# Sequence changes in a nanobody against a MORN repeat variant

The target was a MORN repeat variant from Flavobacteriaceae.

Target sequence: MKIVMSLGALLLTCMLSAQQPEPRMERVGEQVKATYYHDNGEIAQVGFYQDGKLHGEWKMYDNEGKKLAMGQYIEGVRTGKWFFWEADGLKEVDYEQNKISRVVKWNQGEAVVVNE

Starting nanobody, numbered sequentially along the chain: QVQLVESGGGPVEAGGSLRLSCAASGRTDSIKVMAWFRQAPGKEREFLSVLYWRTGFTSIADSVKGRFTMSRDPAKITVYLQMNGLKPEDTAVYYCAASRVPFFIYDTSEDEYDDWGQGTQVTVSS

Structure prediction before any mutation:
């Protein structure tokens, strides 16, 4: 006799027992590549550390694998162009040593400068 | 403006538990990230945990991993810090913070947060 569990019961059991997977840390030359996960196992963030500080390219994803943000650090300091995929459009931010120097927001394919 | 109010602090015996709450009000639609920090007497403010509002993703500092858990109530724009297995060294003022700009979870600088609560005292006795 085979016992078939309902789909609803299986989903509830998985939800009650789900935990965030532990981050994966990989040495890559003088850097450590870090990968962080959502509760469902999809990648939440991925990036690099050097000398214990955020360094190089960093990316953030939603729980369906869609990109939410990307940018870069140098020795823990935000720098260069960053992208944020927000609900109402794409936001580009230029950083100079952790300070915002320019923001461009795209609405329906049209850019609007929100600061100078 | 966003206003943050912490609550749930107080005295507790070692080994006990507390749940802190942080209720947000004002322009709460602008909140992208909320976090917990603490400051023990004579020490610098210490990052504890962060929650990304849009996804509910959380991360917690190694120093309290396994004992503290951050969570949220999306209906009330409220975050919680569940603290278990409390020790005297957990005695501190606990602060809630919010940011309007999303950033990566291991950017733990307090300079990245726009709004701060006044704090709630947690005192753990032996």
């Amino acid at each position: 006799m085979k016992i078939v569990m309902s789909l609803g019961a299986l989903l509830l059991t998985c939800m009650l027992s789900a935990q965030q997977p532990e981050p994966r840390m990989e040495r890559v030359g003088e850097q450590v590549k870090a990968t962080y996960y959502h509760d469902n196992g999809e990648i939440a963030q991925v990036g690099f550390y050097q000398d214990g500080k955020l360094h190089g390219e960093w990316k953030m994803y939603d729980n369906e694998g869609k990109k939410l943000a990307m940018g870069q650090y140098i020795e823990g300091v935000r720098t260069g162009k960053w992208f944020f995929w927000e609900a109402d459009g794409l936001k580009e931010v230029d950083y100079e040593q952790n300070k915002i120097s320019r923001v461009v927001k795209w609405n329906q394919g049209e850019a609007v400068v929100v600061n100078e | 403006q966003v206003q943050l109010v912490e609550s749930g602090g107080g005295p507790v015996e070692a080994g006990g538990s507390l749940r802190l709450s942080c209720a947000a009000s004002g322009r709460t639609d602008s909140i992208k990230v909320m976090a917990w920090f603490r400051q023990a007497p004579g020490k610098e403010r210490e990052f504890l945990s962060v929650l990304y509002w849009r996804t509910g993703f959380t991360s917690i500092a190694d120093s309290v991993k396994g004992r503290f858990t951050m969570s949220r109530d999306p209906a009330k724009i409220t975050v919680y810090l569940q603290m278990n297995g409390l020790k005297p060294e957990d005695t501190a003022v606990y602060y809630c913070a919010a940011s309007r700009v999303p950033f990566f979870i291991y950017d733990t600088s307090e300079d990245e947060y726009d709004d701060w609560g006044q704090g709630t005292q947690v005192t753990v006795s032996s």

Every structure and binding outcome described here was predicted by computation, and none was measured.

## V101L/P102Y

As a result of V101L/P102Y in the binder's CDR3, predicted affinity increased greatly. The proline had rested on target M60 and F84, and the tyrosine extended this contact to L68 and A69, while position 101 remained peripheral. In CDR2, binder R54 exchanged a hydrogen bond to the backbone of target W85 for a salt bridge with D62. An aromatic ring plausibly covered the hydrophobic patch better, although neither change was tested alone. This design became the parent sequence.

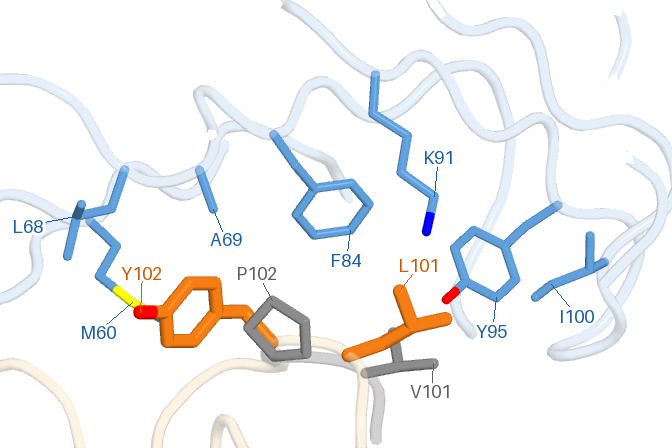
V101L/P102Y near target M60, L68, A69 and F84, with old side chains in gray, new ones in orange and target residues in blue. In every panel, a dashed line is a polar contact in that particular model; a bond that most other predictions lack is treated as absent in the text.

## F57T/I105Q

The F57T/I105Q design registered a large fall in predicted affinity. Binder F57 had lain against target Q20, Y36, Y37 and A44, whereas threonine offered only a hydrogen bond to H38. Binder Q105 gained a backbone hydrogen bond to target Y49 but stopped packing against Q45 and W58. The new polar bonds apparently did not repay the lost nonpolar contact.

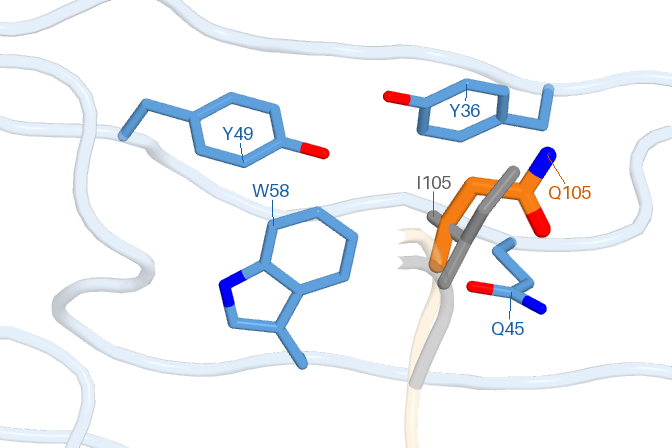
I105Q beside target Y36, Q45, Y49 and W58.

## L101G/I105V

L101G/I105V seemed to hurt predicted binding. Glycine gave up the leucine's light contacts with target F84, K91, Y95 and I100, and valine kept target Y36 and Q45 but no longer reached W58. Either loss, or greater loop flexibility from the glycine, could have been responsible.

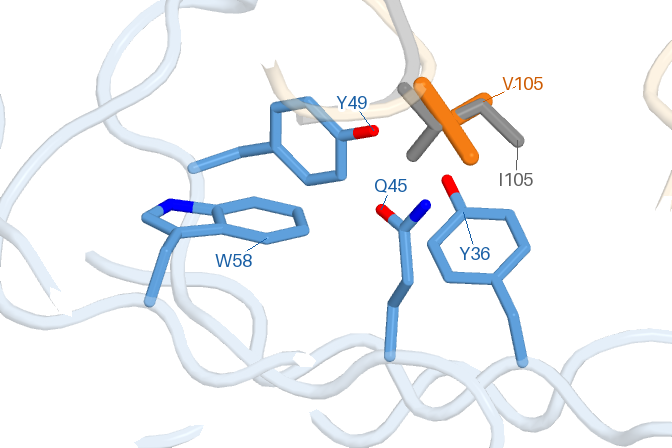
I105V with target Y36, Q45, Y49 and W58.

## R54Y/T58D/Y102T/I105E

With R54Y/T58D/Y102T/I105E, predicted affinity decreased sharply. The binder could not be placed reliably, so its new contacts were unknown. The changes removed the arginine that paired with target D62, the ring that covered M60 and F84, and the hydrophobic side chain beside Y36 and W58.

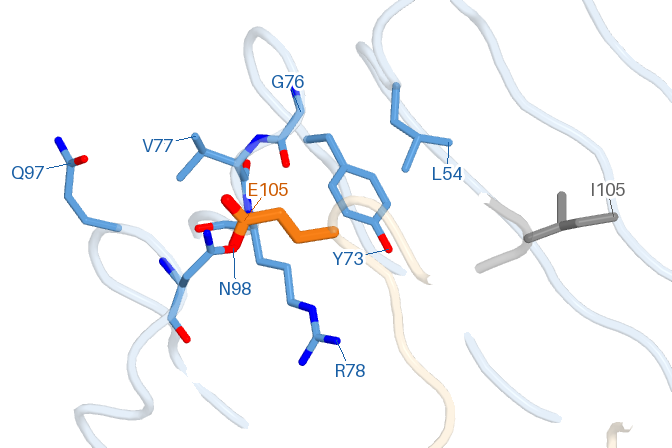
I105E, with the variant laid onto the parent's pose, near target L54, Y73, R78 and N98.

## I105L

For I105L alone, computed affinity was down. Leucine preserved the contact with target Y36 and the backbone hydrogen bond to Q45, but lost the packing against Q45 and W58. Binder D107 and E112 also ceased packing against target Y73 and R78, respectively. Because leucine and isoleucine are isomers, shape probably mattered here, perhaps through branching at the β-carbon.

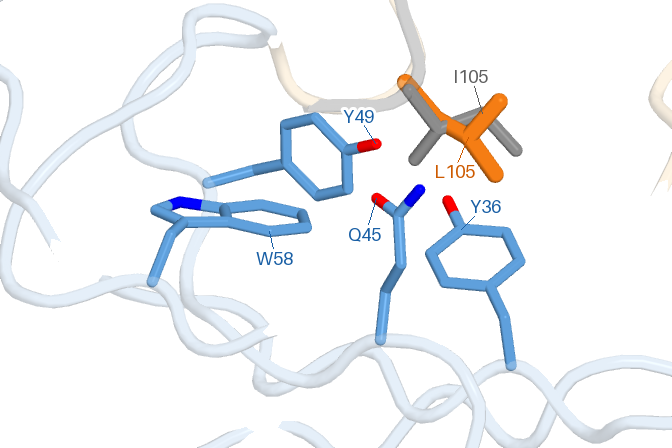
I105L among target Y36, Q45, Y49 and W58.

## Y102K

Y102K appeared to harm predicted binding severely. Lysine left the patch formed by target M60, L68, A69 and F84 and only grazed R78. The hydrogen bond from binder Y52 to target Q45 and the salt bridge from binder R54 to target D62 also disappeared. A flexible, charged chain was presumably a poor substitute for a ring on this nonpolar surface.

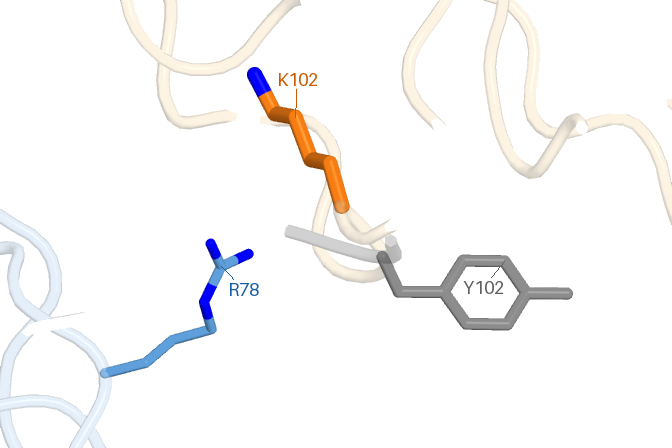
Y102K near target R78, with the parent binder laid onto the new pose.

## F57Q/D107H

Following F57Q/D107H, expected affinity dropped steeply, and no dependable complex emerged. In the parent sequence, binder D107 had formed a hydrogen bond with target Y73 and a salt bridge with R78. Histidine lacks the negative charge for that bridge, but its effect could not be separated from the loss of the binder's F57 ring.

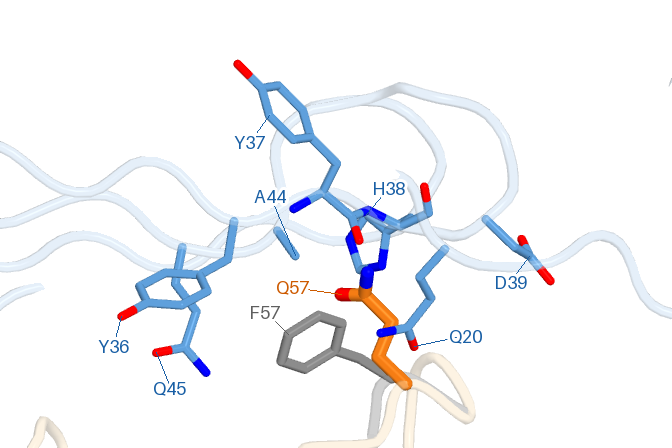
F57Q, with the variant superimposed on the parent's pose, near target Q20, Y36, Y37 and A44.

## I105E

The I105E design showed a large decline in predicted affinity. Glutamate lay against target L54, abandoning Y36, Q45 and W58 along with the backbone hydrogen bond to Q45. Binder Y102 also lost target L68 and A69. The cost of burying a charge among aromatic residues may have displaced the loop.

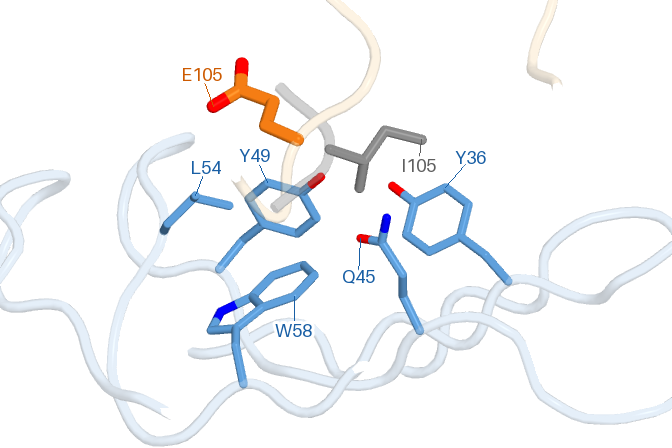
I105E with target Y36, Q45, Y49, L54 and W58.

## T55N/F103W

T55N/F103W seemed to weaken modelled binding greatly. Binder N55 kept target H38 and D62, traded N63 for L68 and hydrogen-bonded to the backbone of Y61. Binder W103, like the phenylalanine before it, only skimmed the target. The damage may have been indirect, since the binder lost the R54 salt bridge, the F57 contact with target Q20 and the Y102 contact with target L68.

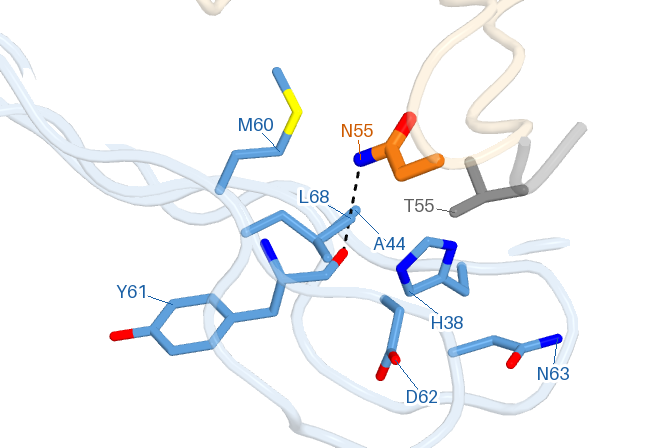
T55N near target H38, Y61, D62, N63 and L68.

## R54T/L101N/Y102M/F104Q

As a result of R54T/L101N/Y102M/F104Q, predicted affinity fell far below that of the parent sequence, and the binder's placement was uncertain. Binder F104 had been nestled among target Q45, W58, K59, M60, A69, Y73 and W82. Removing this ring together with that of binder Y102 probably stripped much of the hydrophobic core, though no single change could be blamed.

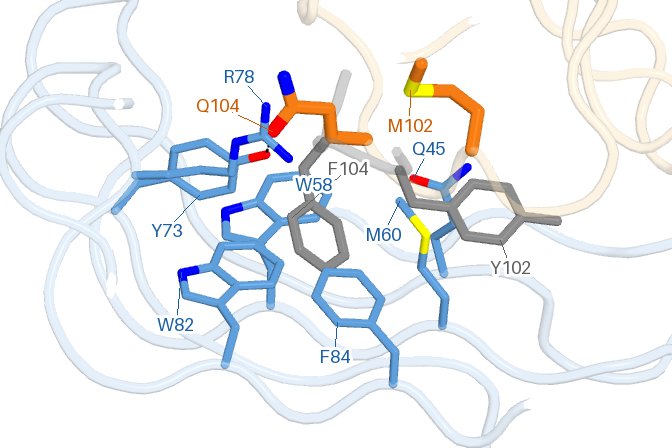
F104Q and Y102M with target W58, M60, Y73, W82 and F84.

## Y106R

For Y106R, predicted affinity was up. The tyrosine had leaned on target Y36, whereas arginine lay against Y49, and binder T58 gained a further hydrogen bond to target Q20. Arginine can interact favorably with an aromatic face, which may explain the gain. This design became the parent sequence.

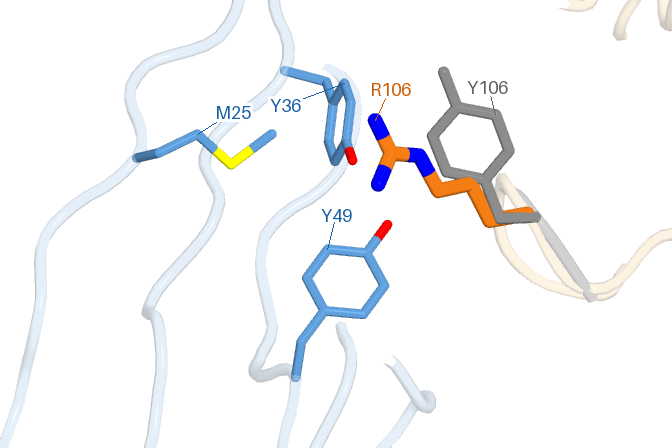
Y106R beside target M25, Y36 and Y49.

## Y102R/D107E

Y102R/D107E appeared very damaging to predicted binding, and the complex could not be modelled with confidence. Arginine put a charge where tyrosine had covered target M60, L68, A69 and F84, recalling Y102K. Glutamate retained the charge of binder D107, but its extra length may have disturbed the bonds to target Y73 and R78.

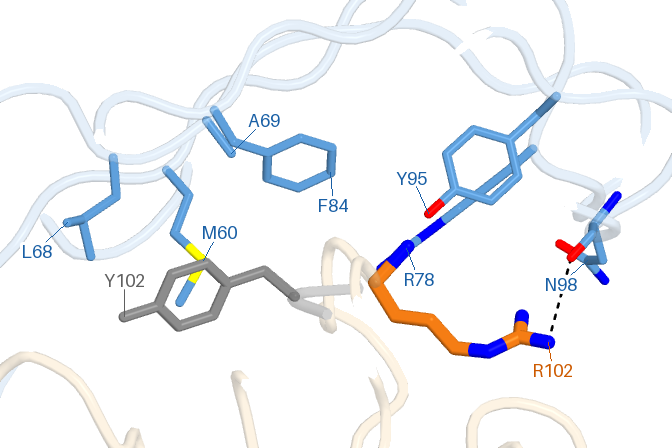
Y102R with target M60, L68, A69, R78 and F84.

## T58D/F103G/I105V/E112G

With T58D/F103G/I105V/E112G, computed affinity increased. Binder D58 kept the backbone hydrogen bond to target Q20, and V105 retained all the isoleucine's contacts, this time including target W58. The glycines removed a scarcely engaged ring and a salt bridge to target R78, while binder Y102 gained a backbone hydrogen bond to that arginine. The loop may have settled more comfortably, although no change was isolated. All four were carried into the new parent sequence.

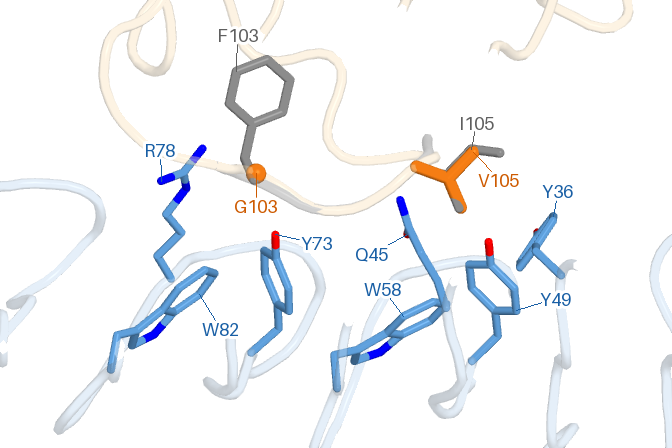
I105V and F103G near target Y36, Q45, W58, Y73 and R78.

## F57S

The F57S design registered lower predicted affinity. Serine made no lasting contact where the ring had covered target Q20, Y36, Y37 and A44. Binder T55 also lost target H38 and D62, and binder D58 lost its bond to target Q20, suggesting that the ring held the surrounding CDR2 in place.

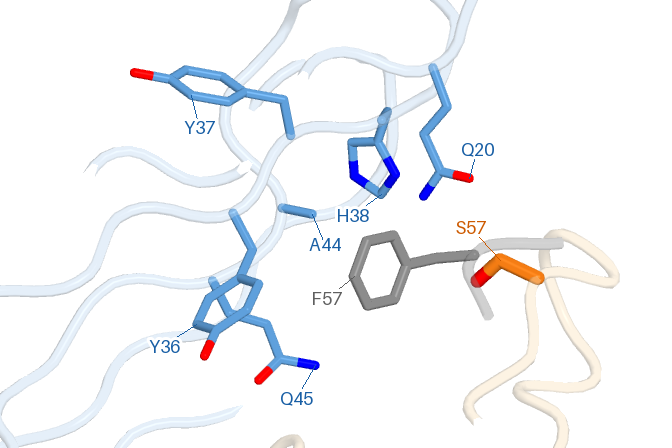
F57S beside target Q20, Y36, Y37, H38 and A44.

## F104A/V105P

F104A/V105P seemed to hurt predicted binding badly. Alanine touched target L54, W58 and Y73 but left most of the ring's former site, including M60 and W82. Proline kept the valine's packing but, having no amide hydrogen, lacked the backbone bond to target Q45. Binder Y52 and Y102 also lost target M60, so the disruption apparently spread beyond the changed residues.

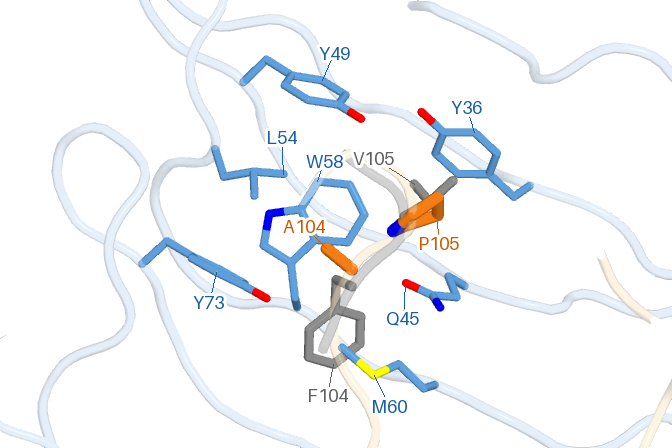
F104A/V105P among target Y36, Q45, L54, W58, M60 and Y73.

## R54Q/R106F

After R54Q/R106F, predicted affinity held roughly level. Glutamine gave up the salt bridge and only brushed target D62 and L68, while phenylalanine lay against target Y36 instead of Y49. Either both positions were tolerant or opposing effects cancelled. The parent sequence was retained.

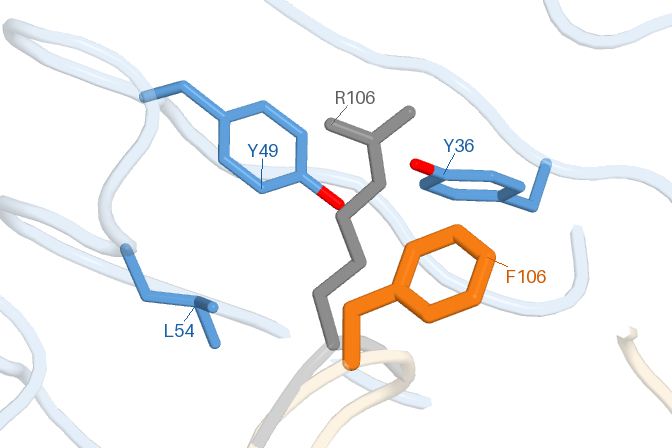
R106F near target Y36, Y49 and L54.

## F57I/Y102F

For F57I/Y102F, modelled affinity was sharply down. Binder I57 reached only target A44, and neighboring T55 and D58 in the binder lost contacts, much as with F57S. Binder F102 still covered the hydrophobic patch but lacked the backbone hydrogen bond to target R78. The contacts pointed mainly to CDR2, although a role for the tyrosine hydroxyl could not be excluded.

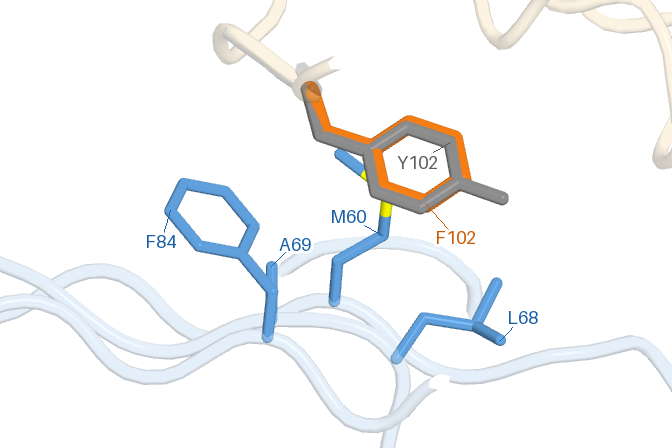
Y102F against target M60, L68, A69 and F84.

## The final design and what the predictions favored

The best design combined T58D/V101L/P102Y/F103G/I105V/Y106R/E112G. It had a confidently modelled interface and was predicted to bind far better than the starting nanobody.

Final sequence: QVQLVESGGGPVEAGGSLRLSCAASGRTDSIKVMAWFRQAPGKEREFLSVLYWRTGFDSIADSVKGRFTMSRDPAKITVYLQMNGLKPEDTAVYYCAASRLYGFVRDTSEDGYDDWGQGTQVTVSS

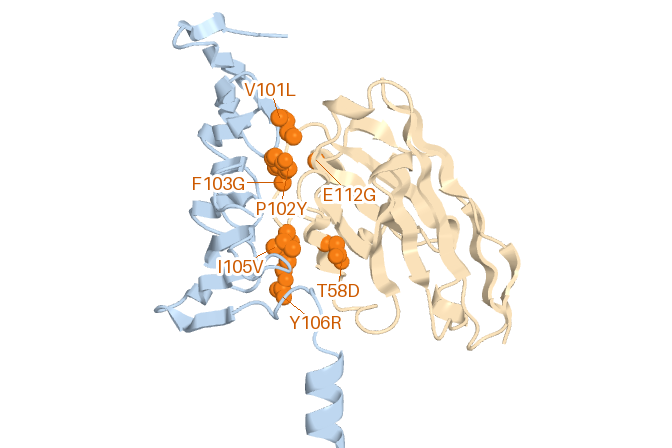
The whole final complex, with the target in pale blue, the binder in pale orange and side chains that differ from the start as orange spheres.

The predictions favored a binder built around three aromatic side chains. Binder F57 lay on target Y36, Y37 and A44, binder Y102 covered target M60, L68, A69 and F84, and binder F104 sat among target W58, M60, Y73 and W82. Single changes supported the first two, whereas the case for F104 rested on its contacts and on combined changes. Binder position 105 was best served by a β-branched hydrophobic residue, isoleucine or valine, with its backbone free to bond to target Q45.

Around this core, the favored designs had arginine at binder position 106 against target Y49 and kept aspartate at 107 against target Y73 and R78, although the aspartate was never changed alone. The binder's F103 ring and the salt bridges from its R54 and E112 were dispensable in the combinations tested. The predictions argued against a charge at binder position 102 or 105, leucine at 105, and small or polar replacements for the rings at 57 and 104.